# Designing a minibinder for a Clostridia L,D-transpeptidase

The target is an L,D-transpeptidase from a Clostridia bacterium.

Target sequence: MSRVVIQLSKAQLRIEKEDGTSLVFPVGVGRPDSPTRTGTFEIIGKETGVKRSAGTRTIYISMYGKICGIFGTAQARAVGRPTTRGCIAMLNKDIEVIYDMVDVGDMVEIIP

Starting minibinder sequence: MTNREKVVALLERMKAVHAAGDPDARARMERLSDQLADVLNAMYPGASEEGQIIIFRIIAAMYGYKPDRDPEETFELTEDFLAELDAN

The predicted pose of the binder on its target:
Amino acid sequence: MSRVVIQLSKAQLRIEKEDGTSLVFPVGVGRPDSPTRTGTFEIIGKETGVKRSAGTRTIYISMYGKICGIFGTAQARAVGRPTTRGCIAMLNKDIEVIYDMVDVGDMVEIIP
Amino acid sequence: MTNREKVVALLERMKAVHAAGDPDARARMERLSDQLADVLNAMYPGASEEGQIIIFRIIAAMYGYKPDRDPEETFELTEDFLAELDAN
């Protein structure tokens, strides 16, 4: 069971494996004028490689009934800083790692 | 207005903002995208399985990080969604 925590103040996603080891990745978080919501949210969908859209992988989450997600990107400047309109940006290579570690129904915790 | 009618109206307004290309088009498009997302979120629980997948893809197209934000993908996916509604 993998535990996912996104810390907005650090613009980082941490995923903790069952053996107690963890991986940490830089992420893009919401801009100050469009902040990412905090809370614990359910993964409601996953997709690989959609044509022309959000990178190589997408993980969809429900934030108080509003759909958002962790979206892959090729753009290094998108991560490690508040670049998005509230969803989470993650480098393609990084989301490809976590994509296989989570399933629909798993929870993502987003903290300040 | 029905939710389908709201989607059509928002799509038409987004296309018009894009075509006009005014200096504030990006800000206007972001506001219209947020309105479209609100309607799609409301429609999500009652949509068909195919419709739910298309809603996901519209959200990704609107909120994914891209340096050249061209809304044509959003327009095409929204038209696909309307067609899915009509088929079901």
């Amino acid at each position: 069971m993998s535990r996912v925590v996104i810390q907005l103040s650090k613009a980082q996603l941490r995923i903790e494996k069952e053996d107690g080891t963890s991986l940490v990745f830089p992420v893009g978080v919401g801009r100050p004028d469009s902040p990412t919501r905090t809370g614990t949210f359910e993964i409601i969908g996953k997709e690989t490689g959609v044509k022309r859209s959000a990178g190589t992988r997408t993980i969809y989450i429900s934030m108080y009934g509003k759909i958002c997600g962790i979206f892959g990107t090729a753009q290094a400047r998108a991560v490690g800083r508040p670049t998005t309109r509230g969803c989470i940006a993650m480098l393609n290579k990084d989301i490809e790692v976590i994509y296989d570690m989570v399933d629909v129904g798993d929870m993502v915790e987003i903290i300040p | 207005m029905t939710n389908r009618e709201k989607v059509v109206a928002l799509l038409e307004r987004m296309k018009a903002v894009h075509a006009a290309g005014d200096p504030d088009a990006r800000a206007r498009m972001e506001r219209l995208s947020d309105q479209l997302a609100d309607v799609l979120n409301a429609m999500y629980p009652g949509a068909s399985e195919e419709g739910q997948i298309i809603i996901f893809r519209i959200i990704a197209a609107m909120y994914g990080y891209k340096p050249d934000r061209d809304p044509e993908e959003t327009f095409e996916l929204t038209e696909d969604f309307l067609a899915e509604l009509d088929a079901n």

Every structure and binding outcome here comes from computer models of the binder and target together, not from measurement.

## Helix 4, helix 2 and a nearby loop

What does L85V, in the binder's helix 4, do to the starting design?

It makes the design less likely to bind, by the model. Neither leucine nor valine keeps a steady contact with the target, yet elsewhere binder Y65 loses target R77, and binder K66 and E73 lose target S53. Valine suits helices less well than leucine, so the effect may pass through the binder's fold. The mutation is dropped.

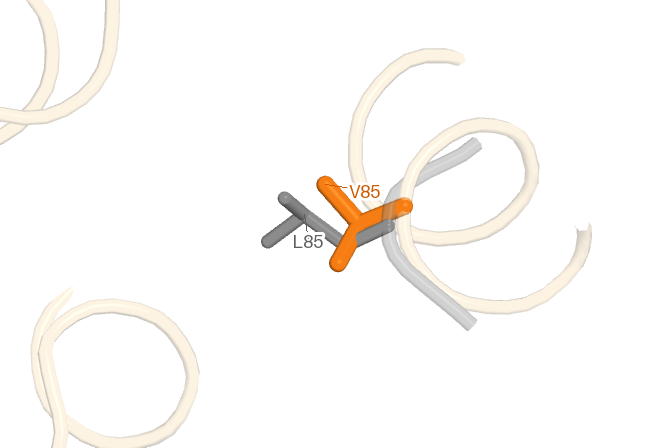
L85V, with the old side chain gray and the new one orange; target residues, blue in these close-ups, are too far away to be drawn. Only one of the repeated predictions is pictured each time, with dashes for its possible hydrogen bonds; the text follows the consensus of the predictions, so the two can differ.

How does the binder respond to S33D, in helix 2?

The mutation is expected to enhance affinity. Serine only grazes target R85, whereas aspartate packs against it and forms a salt bridge, joining binder E30 and D34 around that arginine. The added charge pairing probably outweighs the contacts that binder K66 and P67 lose with target S53 and Q75. S33D is carried forward in the best design so far.

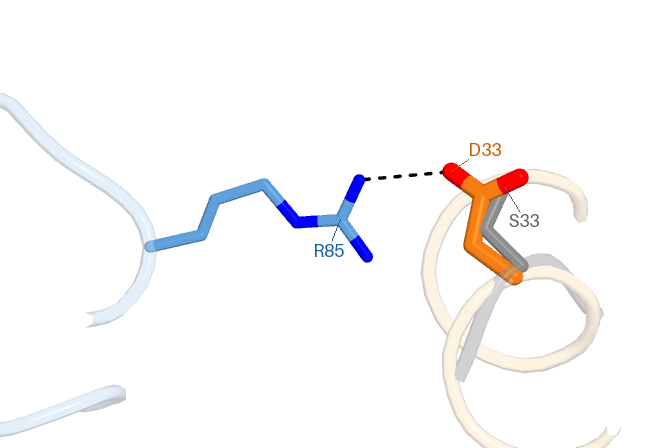
S33D beside target R85.

What follows from D22T, in a binder loop?

Predicted affinity stays about level with that of the best design so far. Neither residue has a lasting contact with the target, which may be why removing this negative charge matters so little. D22 stays.

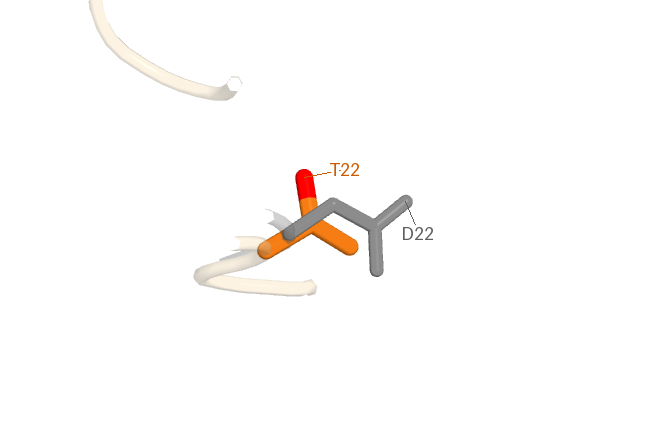
D22T, with no target residue near enough to be drawn.

What happens with E30R, in helix 2?

By the model, this design is far less likely to bind. The glutamate forms salt bridges with target R31 and R85. Arginine retains the packing and the backbone hydrogen bond to R85, but gives up the bridges and brings a positive charge close to that residue. Attraction has apparently turned into repulsion, and E30 is retained.

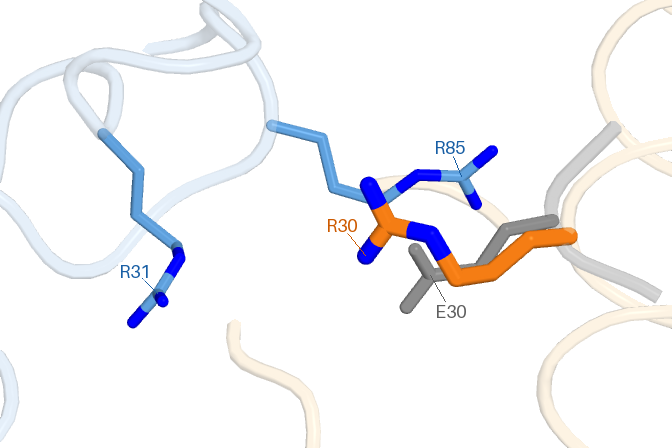
E30R with target R31 and R85.

And D33K, one turn along the same helix?

A large reduction in affinity is expected. The aspartate packs and pairs with target R85, while the lysine design has no reliable modeled placement from which to read contacts. The predicted order at position 33, aspartate over serine over lysine, suggests that charge is what counts here. D33 stays.

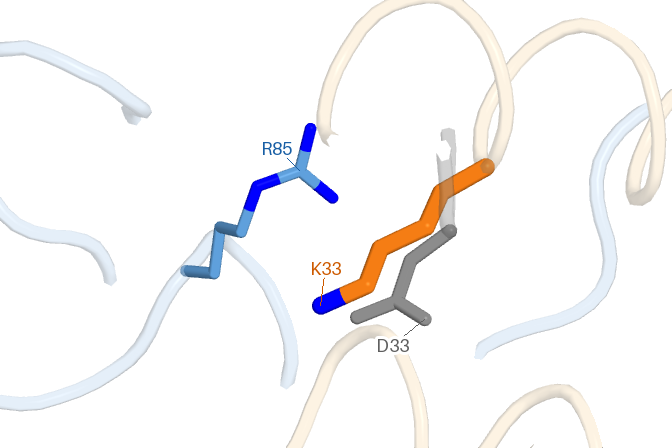
D33K beside target R85.

## Helix 3 and the loop after it

How does I53V, in the binder's helix 3, compare with the best design so far?

The design is about as likely to bind, by the model. Isoleucine and valine both just brush target E47, so trimming a carbon seems to remove little from the interface. The mutation is not adopted.

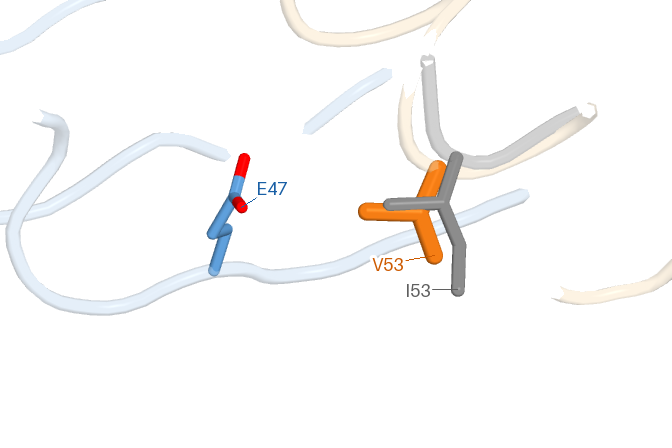
I53V near target E47.

What is the effect of Y65L, in the loop after helix 3?

It is expected to reduce affinity. The tyrosine lies against target Q75, R77, A78 and T83. Leucine packs against T84 and A89 instead, and binder Y63 loses its contact with target C87. A broad ring with a polar tip probably covers this partly polar surface better than a shorter, branched side chain, so Y65 is kept.

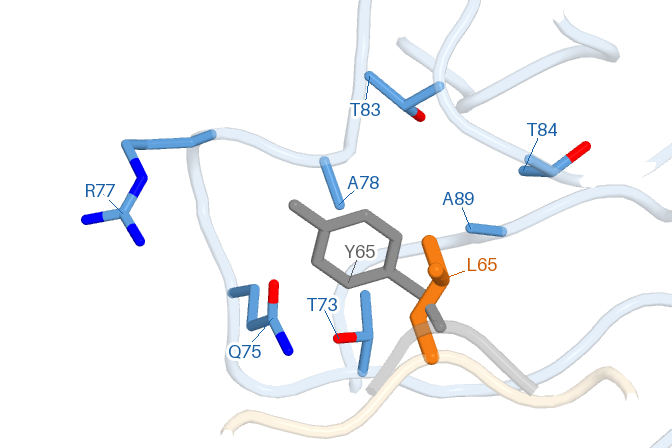
Y65L among target Q75, R77, A78, T83, T84 and A89.

How does the design fare with M62L, in helix 3?

Little change in affinity is expected. Methionine 62 has a backbone hydrogen bond to target R85, which leucine hardly reaches, and binder D33 stops packing on that arginine. Meanwhile binder D68 gains a hydrogen bond to target T73, and binder D70 a salt bridge with target R52. Gains and losses may cancel, and M62 remains.

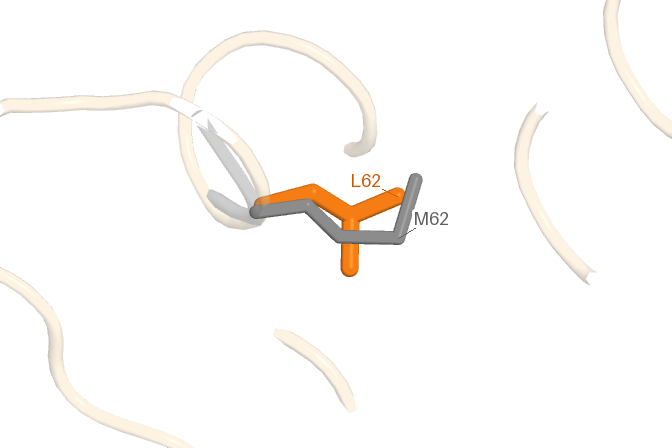
M62L, with no target residue within drawing range.

## The target-facing side of helix 4

What does E73L do in the binder's helix 4?

By the model, it leaves the likelihood of binding about the same. Leucine packs on target R52 as glutamate does, and binder D70 gains a salt bridge with that arginine. A negative charge at binder position 73 therefore seems dispensable, but leucine offers no clear advantage and is not carried forward.

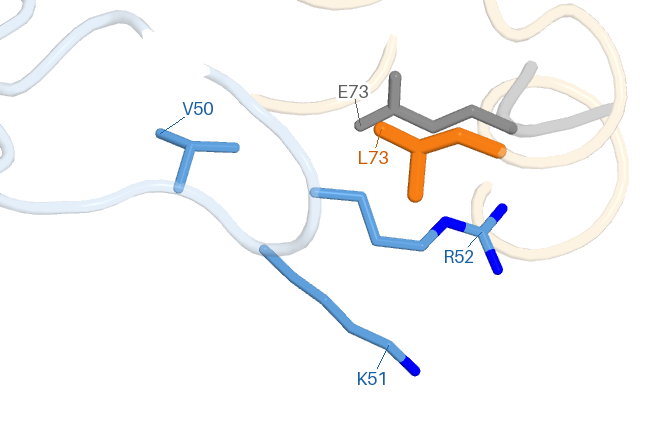
E73L beside target V50, K51 and R52.

What about E73K at the same position?

This design is less likely to bind, by the model, than the best design so far. Lysine still packs on target R52. Binder P67 and D68 gain contacts with target Q75 and T73, while binder D33 loses its packing on R85. Since neutral leucine is tolerated, the likely problem is the added positive charge near target K51 and R52. E73 stays.

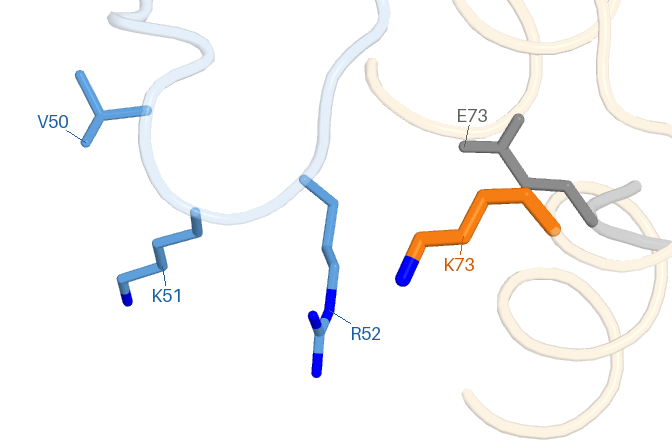
E73K next to target V50, K51 and R52.

## Along helix 3 and into the loop

What comes of I55M, in helix 3?

The mutation is expected to reduce affinity sharply. Isoleucine only skims target I67, methionine makes no steady contact, and binder E30 loses its salt bridge with target R85. So little direct contact hardly explains so large an effect. The isoleucine may help hold the binder's helices in position, and it is kept.

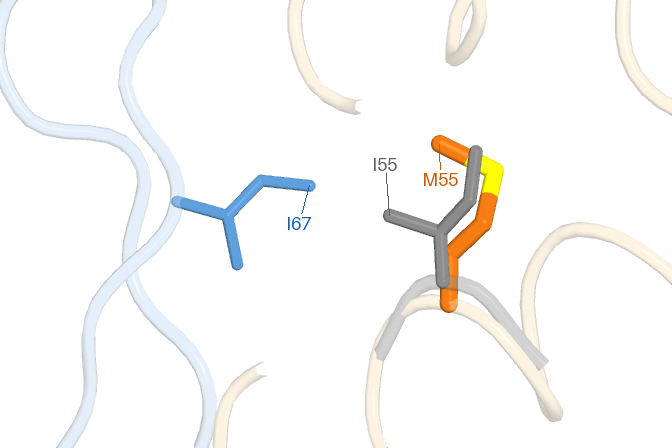
I55M near target I67.

How does G64T, just past helix 3, affect the design?

The model makes it more likely to bind. Glycine scarcely meets target F71, whereas threonine packs on target S53 and hydrogen-bonds to its backbone. Binder D68 also gains hydrogen bonds to target T73 and Q75, and binder D70 pairs with target R52, although binder M62 loses its backbone bond to R85. A small polar side chain plausibly anchors this loop and limits its flexibility. G64T joins S33D in the best design so far.

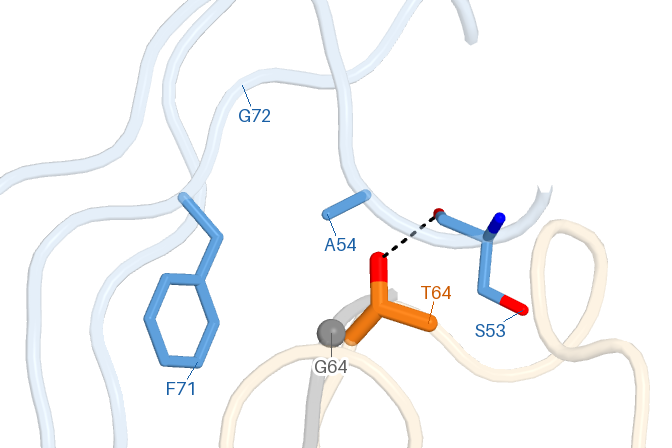
G64T with target S53, A54, F71 and G72.

What is the result of F56R, in helix 3?

Expected affinity is roughly unchanged. Phenylalanine packs on target I44, G45, Y60 and I67, with a backbone hydrogen bond to Y60. Arginine loses that bond and the G45 contact but still lies against the others, so its long hydrocarbon stem may stand in for the ring. Binder T64 and D70 also lose their contacts with target S53, at no evident net cost. F56 stays.

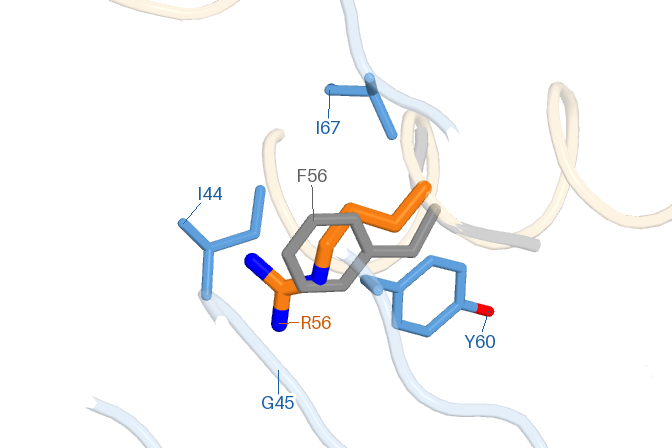
F56R against target I44, G45, Y60 and I67.

## Helices 2 and 3 and the adjoining loop

What happens when helix 2 carries D38E?

Reduced affinity is expected. The aspartate forms a salt bridge with target K66, but glutamate holds no steady contact. The charge is the same, so the extra carbon probably puts it in the wrong place for pairing. D38 is retained.

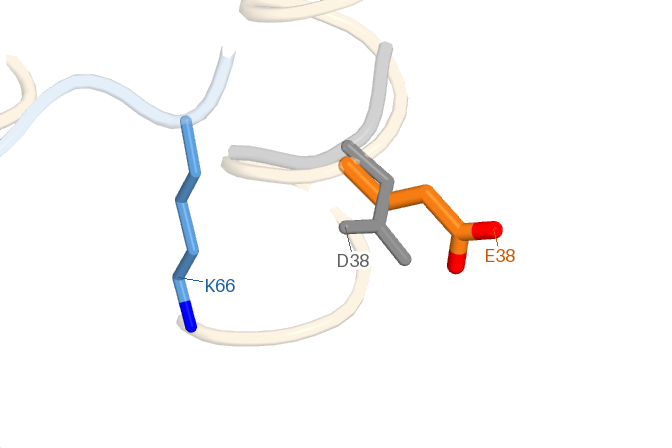
D38E near target K66.

How does Y63E, at the end of helix 3, turn out?

Binding becomes much less likely, by the model. Tyrosine packs on target R85 and C87. Glutamate packs on target F71 and C87 and forms a salt bridge with R85, but binder E30 loses its own bridge to that arginine and binder D68 its hydrogen bond to target T73. Binder R69 no longer sits close to the like charge of R85, which is evidently not enough to compensate. The site probably needs the ring's bulk and tolerates a partly buried charge poorly. Y63 stays.

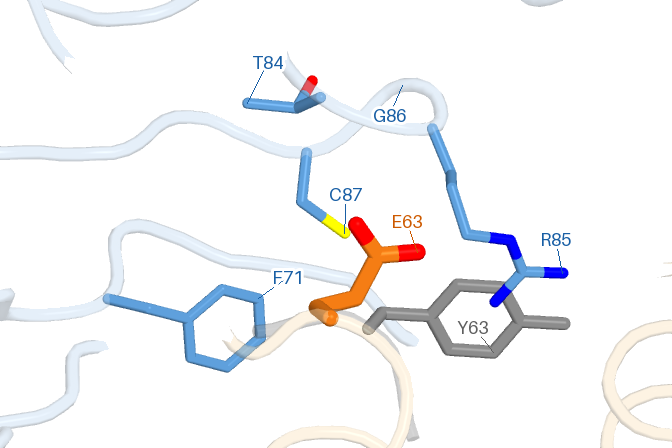
Y63E among target F71, T84, R85, G86 and C87.

What does the binder's loop mutation K66P do?

Enhanced affinity is expected. In the best design so far, this lysine has no stable contact with the target, while proline packs on target R85. Proline also stiffens the backbone and removes a positive charge near an arginine-rich surface, and any of these could help. Binder D68 and D70 lose hydrogen bonds to target Q75 and S53, respectively. K66P is carried forward.

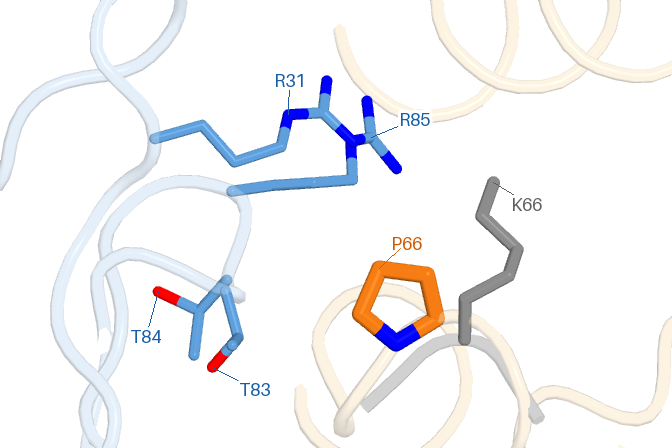
K66P with target R31, T83, T84 and R85.

What is the effect of R26Y, in helix 2?

By the model, the design is neither clearly more nor less likely to bind. Binder R26 sits near the like charge of target R31, and tyrosine removes that pairing while making only glancing contact. Any repulsion here appears to be weak, so R26 stays.

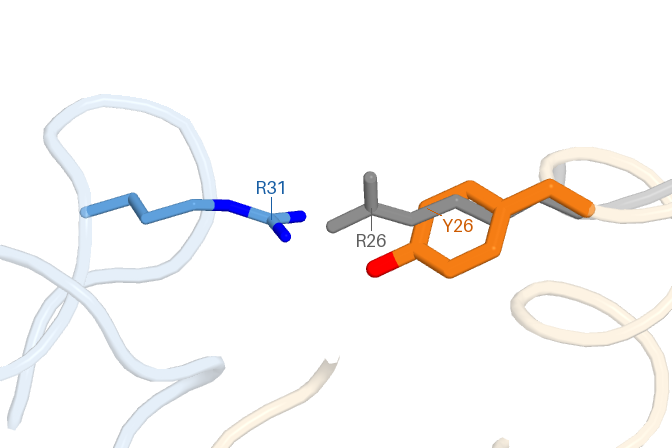
R26Y near target R31.

How does I55K, in helix 3, fare?

Affinity is expected to fall steeply. Isoleucine has only a faint contact with target I67, and with lysine the model cannot place the binder reliably. Methionine also does badly here, so charge alone is an unlikely explanation. The branched, hydrophobic shape of isoleucine may support the binder's own packing. I55 is kept.

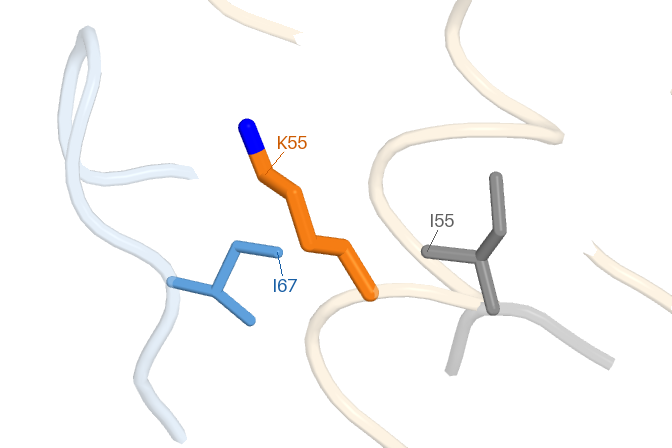
I55K beside target I67.

## The complete interface

The best design overall combines S33D, G64T and K66P. By the model, it is far more likely to bind than the starting design, and its interface is predicted with confidence.

Final sequence: MTNREKVVALLERMKAVHAAGDPDARARMERLDDQLADVLNAMYPGASEEGQIIIFRIIAAMYTYPPDRDPEETFELTEDFLAELDAN

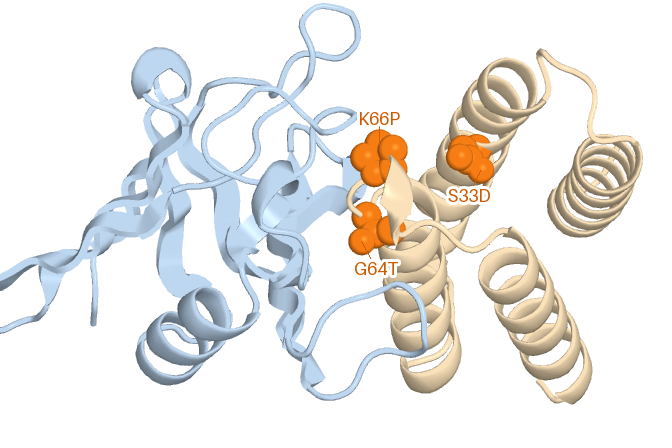
The whole final complex, with the target pale blue, the binder pale orange and the side chains that differ from the start shown as orange spheres.

## What this target wants from a binder

The predictions favor acidic side chains on helix 2. Binder E30, D33 and D34 gather around target R85, with E30 also reaching R31, and the short aspartate is preferred to glutamate at binder position 38. Extra negative charge is not welcome everywhere: at binder position 63, tyrosine is strongly favored over glutamate.

In the loop after helix 3, the predictions favor a small hydrogen-bonding threonine at 64 against target S53, a tyrosine at 65 across target Q75, A78 and T83, and a proline at 66 against target R85.

Binder Y44, F56, I59 and A60 cover the hydrophobic patch formed by target I44, Y60, I67 and F71. Of these, only position 56 is varied, and it accepts arginine as well as phenylalanine. Binder N41 hydrogen-bonds to the backbone of target I67, binder R57 pairs with target E47, and binder D70 and E76 pair with target R52, though no mutation tests these contacts directly.

The predictions argue against positive charge at binder positions 30, 33 and 73, and against losing the rings at 63 and 65. They also favor keeping binder I55 and L85, which seem to matter despite having little or no contact with the target.